The starting design is a nanobody set against a minor capsid protein from Bacillales.

Target: MVRPIPKQLLIHSVQYREYEQNERWGERWLDIVPVINVLVKPSTSLTVTATGEQVNSQSILFLDAKYSKPFVEMKEKSEVIFNGRTMKVNKVSPFYTFDGDLPHHYEVELI

Starting nanobody: EVQLQESGGGLVQAGGSLRLSCAASGRTSRIGAMGWFRQAPGKEREFVAEIFIIIGVTYYADSVKGRFTISRDNAKNTVYLQMNSLKPEDTAVYYCAALIQGPRPVTYWGQGTQVTVSS

Predicted complex (target, then binder):
């Protein structure tokens, strides 16, 4: 059985506002959902936004299937608020293991 | 796709040391973590150690903590398991495993390497 991300590392909570594009309303960001037991790790990697712009990522957010509540598949363009800073979800990477159909964890690139 | 190949197993006396290697090839940029599992005859496969790539954290089963060390060579996409103070209870086939970024891969395991610790 593959181990979850150690709970001792999942010390952060973030506020999450899911991006929604709707034919009737256009673009909007939904109400804040707190997401607990996550890890926000600072990052300086270069990345490319949805519009092709090259920027530095600010952080990688880790969500673990066992410990993070809710275990949400975040959407691109959504907002993540951490320590008073608002970051945008640029890329969501699910990671898989041999003993389940659902992701073991997500790695979420924030810009 | 990702391929995993274990090496470094063998026969060793109790109290001795071995170093296992797991080389990853193929689309290795999709690997998020690598680790080791082991299976003794008549027992279920059990977790030994794991290292998360970006976080850099290591995690060990209680039965090996303090004796085994997992490490990674980023340049070679290779993880190692340094096994010290080996006991007969450590006798097993050791398997390398990986957490792999989607879409869902077909292969998560290597073929295994035998470690035998004699009294």
């Amino acid at each position: 059985m593959v181990r979850p991300i150690p709970k001792q590392l999942l010390i952060h909570s973030v506020q999450y506002r899911e991006y929604e594009q709707n034919e009737r309303w256009g673009e909007r960001w939904l109400d804040i959902v707190p997401v607990i037991n996550v890890l926000v790790k600072p990052s300086t990697s270069l990345t490319v936004t949805a519009t092709g712009e090259q920027v530095n990522s600010q952080s990688i957010l880790f969500l673990d299937a066992k410990y993070s509540k809710p275990f949400v598949e975040m959407k691109e363009k959504s907002e993540v608020i951490f320590n008073g800073r608002t970051m945008k979800v640029n890329k969501v990477s699910p990671f898989y293991t041999f003993d389940g159909d659902l992701p073991h964890h997500y790695e979420v690139e924030l810009i | 796709e990702v391929q995993l190949q274990e090496s470094g197993g063998g026969l060793v006396q109790a109290g001795g040391s071995l170093r296992l290697s797991c080389a990853a090839s193929g689309r290795t940029s999709r690997i998020g973590a690598m680790g080791w599992f082991r299976q003794a005859p008549g027992k279920e496969r059990e977790f030994v150690a794991e290292i998360f790539i970006i976080i850099g954290v290591t995690y060990y089963a209680d039965s090996v903590k303090g004796r085994f060390t997992i490490s990674r060579d980023n340049a070679k996409n290779t993880v190692y398991l340094q096994m010290n103070s080996l006991k007969p209870e450590d006798t097993a086939v050791y398997y390398c495993a990986a957490l792999i970024q989607g879409p869902r891969p077909v292969t998560y395991w290597g073929q295994g390497t035998q470690v035998t610790v004699s009294s």

Both chains are numbered sequentially, without antibody conventions. All structures and binding outcomes here are computational estimates, and none has been measured.

The nanobody's CDR2 lies against target I5, L9, L39, F62 and H104, while CDR3 follows target S93 to F98, making backbone hydrogen bonds with P94 and Y96. Framework residues touch the target's N-terminus and F98. Each candidate is compared with its parent, the best design so far.

## Candidate 1

Grafting I54R (CDR2) and L99R (CDR3) onto the starting design improves its predicted grip. Where I54 only packed on target F62, arginine adds packing on I60, a backbone hydrogen bond to K41 and salt bridges with E107 and E109. R99 trades leucine's packing on target T97 and H104 for packing on F98 and hydrogen bonds to the T97 and F98 backbone. Both plausibly help, and both carry forward.

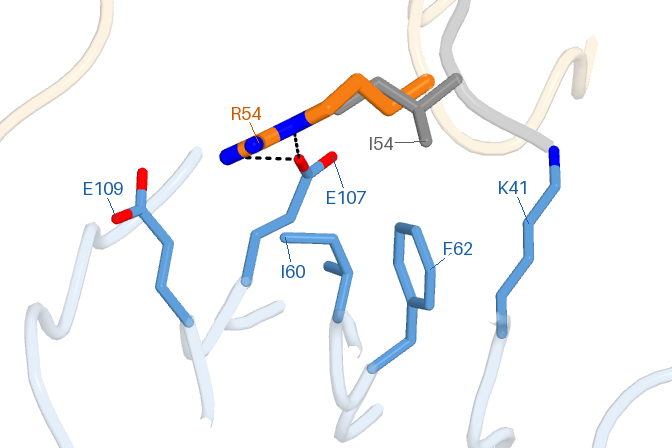
I54R with target K41, I60, F62, E107 and E109, showing the old side chain in gray, the new in orange and the target in blue. These views use one predicted model apiece and draw its polar contacts as dashes; the text follows the consensus of the predictions, so the two can differ.

## Candidate 2

With M34N (CDR1) and G56E (CDR2), binding is likely to be better. Position 34 only grazes target F98 before and after, and 56 makes no steady contact. R99 even loses its hydrogen bond to the F98 backbone, so contacts do not explain the gain. Both replacements join the parent.

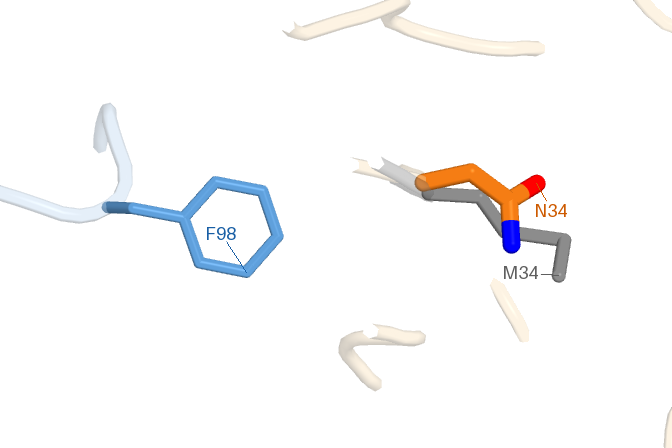
M34N beside target F98.

## Candidate 3

Following G32S (CDR1) and V57T (CDR2), predicted binding is reduced. Serine gains packing on target F95, but the more polar threonine only brushes P6, where valine packed. Binder F52 and I55 also lose contacts, suggesting a disturbed CDR2. The parent stands.

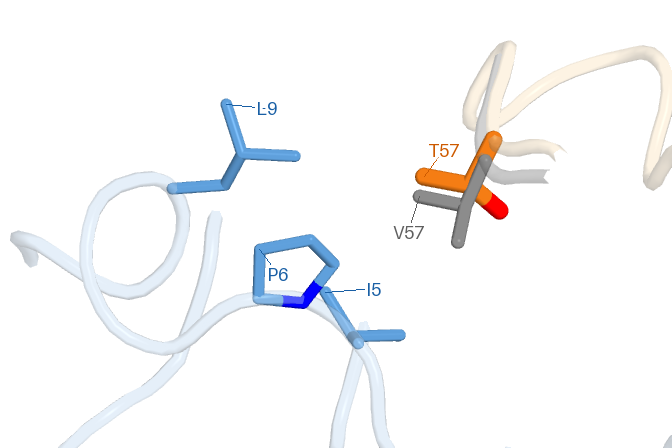
V57T with target I5, P6 and L9.

## Candidate 4

Per the model, G102M with P103N in CDR3 probably impairs recognition severely. Glycine's backbone hydrogen bond and proline's packing, both with target P94, give way to glancing contacts. The flexible glycine and rigid proline may shape a turn that this pair cannot reproduce.

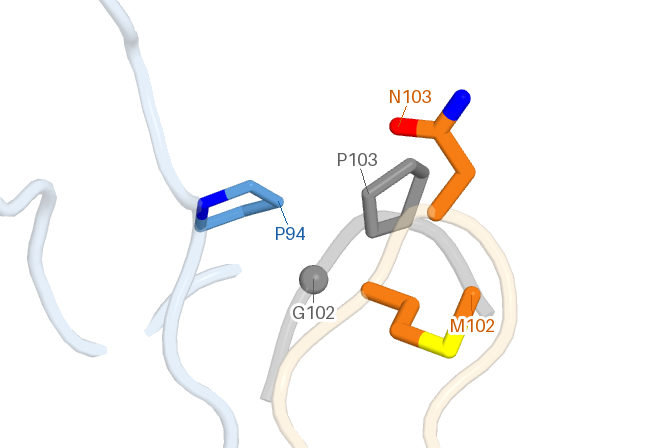
G102M and P103N beside target P94.

## Candidate 5

Grafting R54H (CDR2) and P103F (CDR3) onto the parent loosens its modelled grip. Histidine hydrogen-bonds to target E107 but loses arginine's salt bridge and its packing on I60. Phenylalanine keeps proline's contact with target P94 and adds E73. The shorter, mostly neutral histidine is a plausible cause, though it is not isolated.

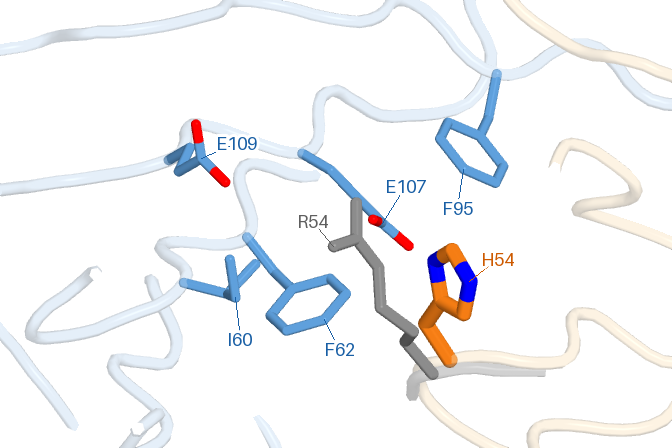
R54H with target I60, F62, F95, E107 and E109.

## Candidate 6

If Y59V is made in CDR2, binding is likely to be far poorer. In the parent, tyrosine packs on target R3, P4 and H104 and hydrogen-bonds to H104 and the R3 backbone. Valine keeps only the R3 packing, apparently lacking the reach and hydroxyl to bridge these two target segments.

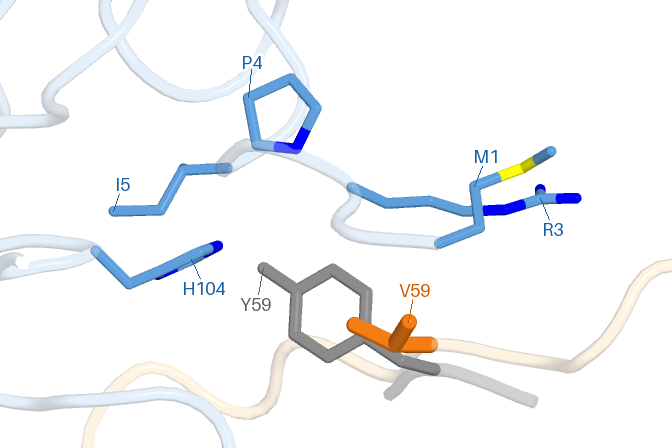
Y59V with target M1, R3, P4, I5 and H104.

## Candidate 7

Following F52S in CDR2, predicted binding falls sharply. Phenylalanine packs on target F95, Y96, T97, H104 and H105, whereas serine makes no steady contact. Binder Y59 loses its bond to target H104, and G102 and P103 release target P94, so the ring seems to brace both loops.

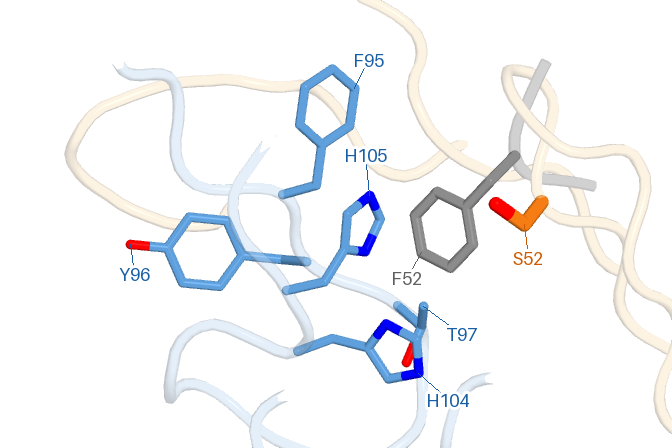
F52S with target F95, Y96, T97, H104 and H105.

## Candidate 8

Per the model, Q101N in CDR3 probably impairs recognition. One methylene shorter, asparagine still packs on target F95 but loses glutamine's hydrogen bond to the Y96 backbone. Binder G102 and P103 let go of target P94, and new contacts from binder E50 and R99 apparently do not compensate.

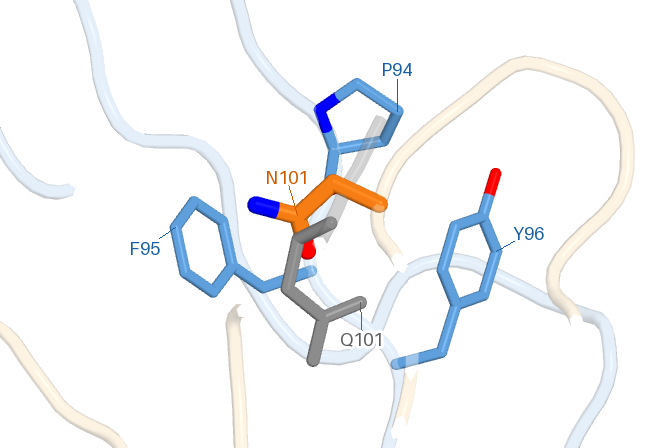
Q101N with target P94, F95 and Y96.

## Candidate 9

Grafting Q101W and T107R onto the parent's CDR3 greatly loosens its predicted grip. Tryptophan spreads over target K91, S93 and F95, and arginine adds a backbone bond to threonine's packing on target F98. Yet the bonds to target Y96 and P94 from positions 101 and 102 vanish, as with Q101N. Extra bulk seems a poor substitute for them.

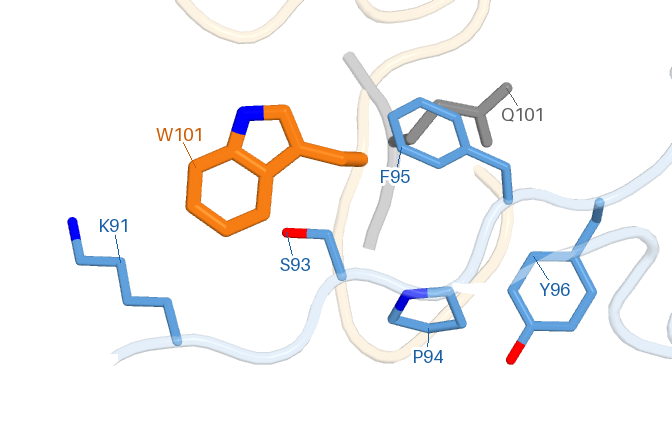
Q101W with target K91, S93, P94, F95 and Y96.

## Candidate 10

With Y59E (CDR2) and P103L (CDR3), binding is likely to be much poorer. Glutamate keeps the bond to target R3's backbone but shifts toward M1 and V2, abandoning P4 and H104. Leucine only skims target P94, where proline packed. Either loss could matter, and the first echoes Y59V.

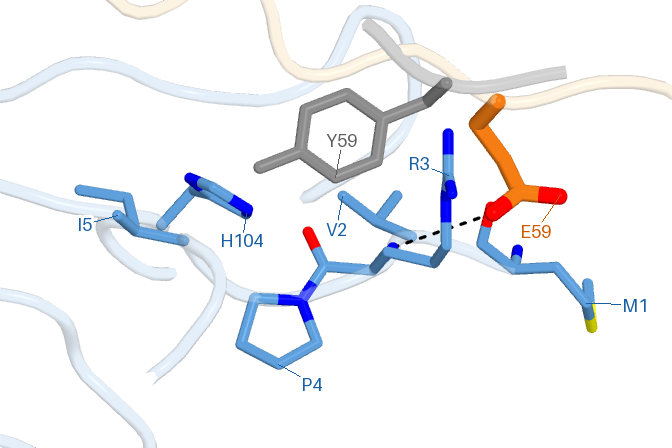
Y59E with target M1, V2, R3, P4, I5 and H104.

## Candidate 11

Following A33S in CDR1, predicted binding is enhanced. Alanine has no steady contact and serine merely brushes target F98, which explains little. The hydroxyl may help settle the loop. A33S joins the parent.

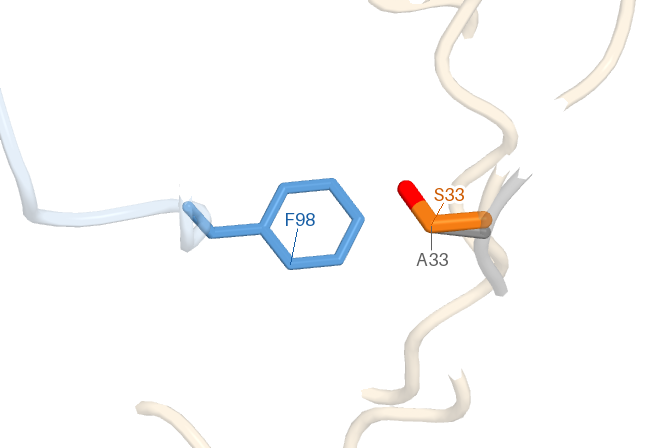
A33S beside target F98.

## Candidate 12

Per the model, F52I with I55M in CDR2 probably weakens recognition greatly. Isoleucine retains only target F95 and H105 from the ring's contacts, while methionine keeps I5 and F62 but loses L39. Binder R54 also loses its salt bridge to target E109. Greasiness alone may not suffice at 52, though I55M could share the blame.

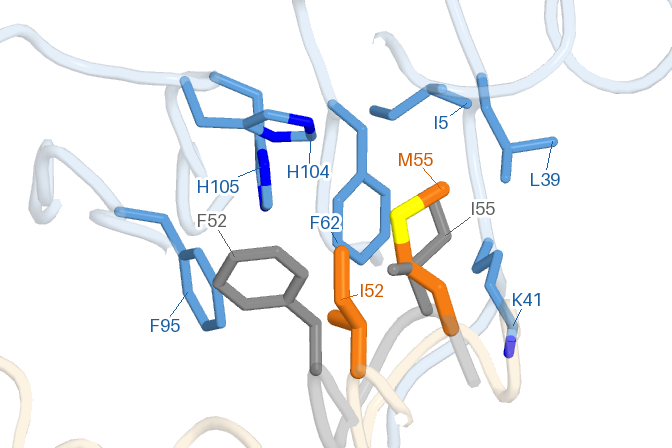
F52I and I55M with target I5, L39, K41, F62, F95, H104 and H105.

## Candidate 13

Grafting Y59V (CDR2) and G102Y (CDR3) onto the parent markedly loosens its computed grip. Valine hardly touches target R3, and the new tyrosine packs on target K91 and S93 without glycine's backbone bond to P94. Y59V was already very costly alone, so G102Y's share is unclear.

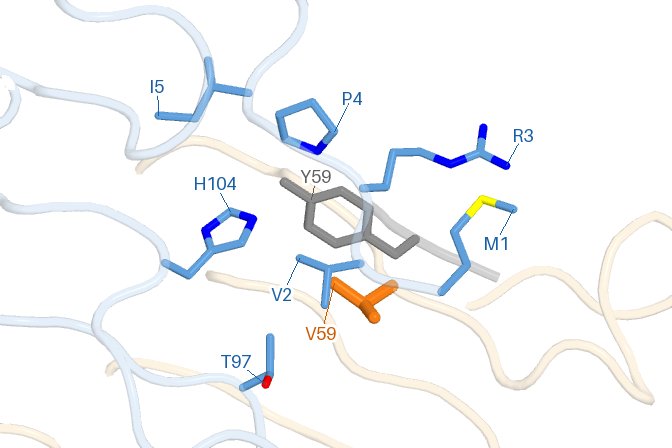
Y59V with target M1, V2, R3, P4, I5, T97 and H104.

## Candidate 14

If N34L (CDR1) and R99H (CDR3) are made, binding is likely to be far poorer. Leucine grazes target F98 just as asparagine does. Histidine keeps packing on F98 but bonds to the backbone of target Y96 instead of T97, and binder E50 and F52 lose T97 too. Arginine's reach may organize this patch, although an indirect effect from 34 remains possible.

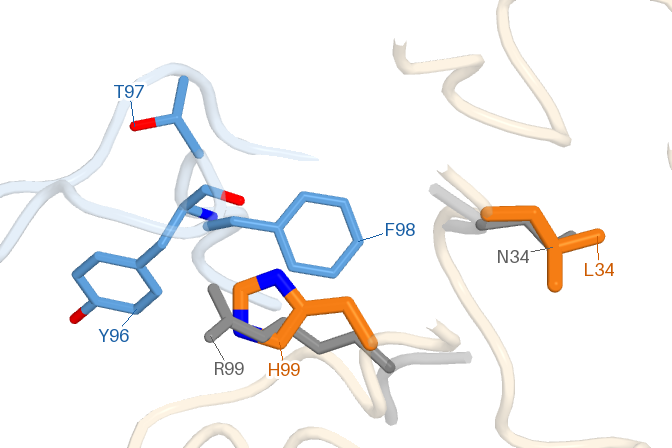
R99H and N34L with target Y96, T97 and F98.

## Candidate 15

Following F52T (CDR2) and A97T (CDR3), predicted binding drops steeply. T52 keeps only target F95, and position 97 slips from packing on target F98 to grazing it. Binder Y59 loses both hydrogen bonds, again suggesting that the ring at 52 supports its neighbors.

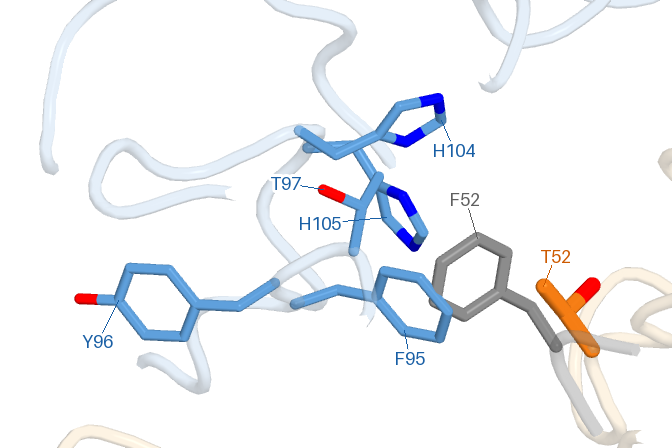
F52T with target F95, Y96, T97, H104 and H105.

## Candidate 16

Per the model, P103S with P105Q in CDR3 probably impairs recognition severely. The prolines' packing on target P94 and Y96 disappears, and binder R30 ends up near the like-charged target K91. Removing both rings may leave the loop too flexible to hold its position.

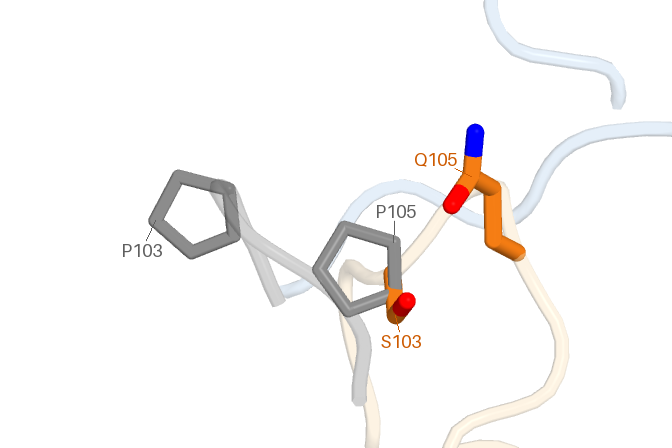
P103S and P105Q with the old binder laid onto the new pose, where no target residue is close enough to draw.

## The resulting design

Candidate 11 is the best overall, carrying A33S, M34N, I54R, G56E and L99R. It is predicted to bind far better than the start, with a confidently modelled interface.

Final nanobody: EVQLQESGGGLVQAGGSLRLSCAASGRTSRIGSNGWFRQAPGKEREFVAEIFIRIEVTYYADSVKGRFTISRDNAKNTVYLQMNSLKPEDTAVYYCAARIQGPRPVTYWGQGTQVTVSS

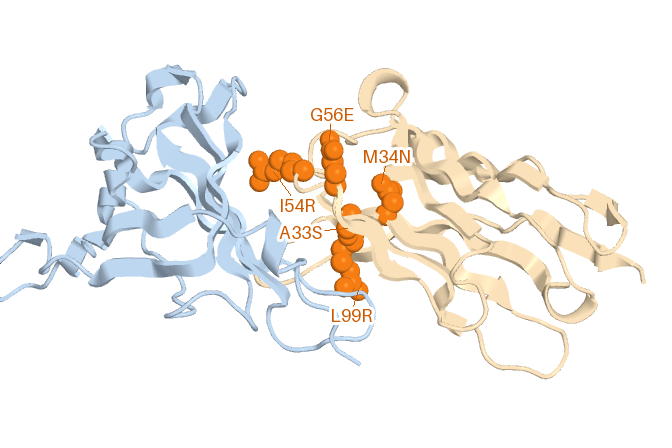
The final complex, with the target pale blue, the binder pale orange and side chains that differ from the start as orange spheres.

## What the target wants

In CDR2, the predictions favor a large aromatic at 52 against target F95 to T97, H104 and H105, and tyrosine at 59 bridging target R3 and H104. Single replacements support both directly. Paired replacements suggest a long, positive side chain at 54 for target E107 and E109, and branched hydrophobics at 55 and 57 for the patch around target I5, P6 and L39.

In CDR3, they favor arginine at 99 and glutamine at 101, both reaching the target backbone, followed by G102, P103 and P105 against target P94 and Y96. Only glutamine is tested alone. S33 and the N34 and E56 pair are also favored, for reasons the contacts leave open.

The predictions argue against shrinking 52 or 59, shortening 101, and trading CDR3's backbone hydrogen bonds or proline packing for bulk or flexibility.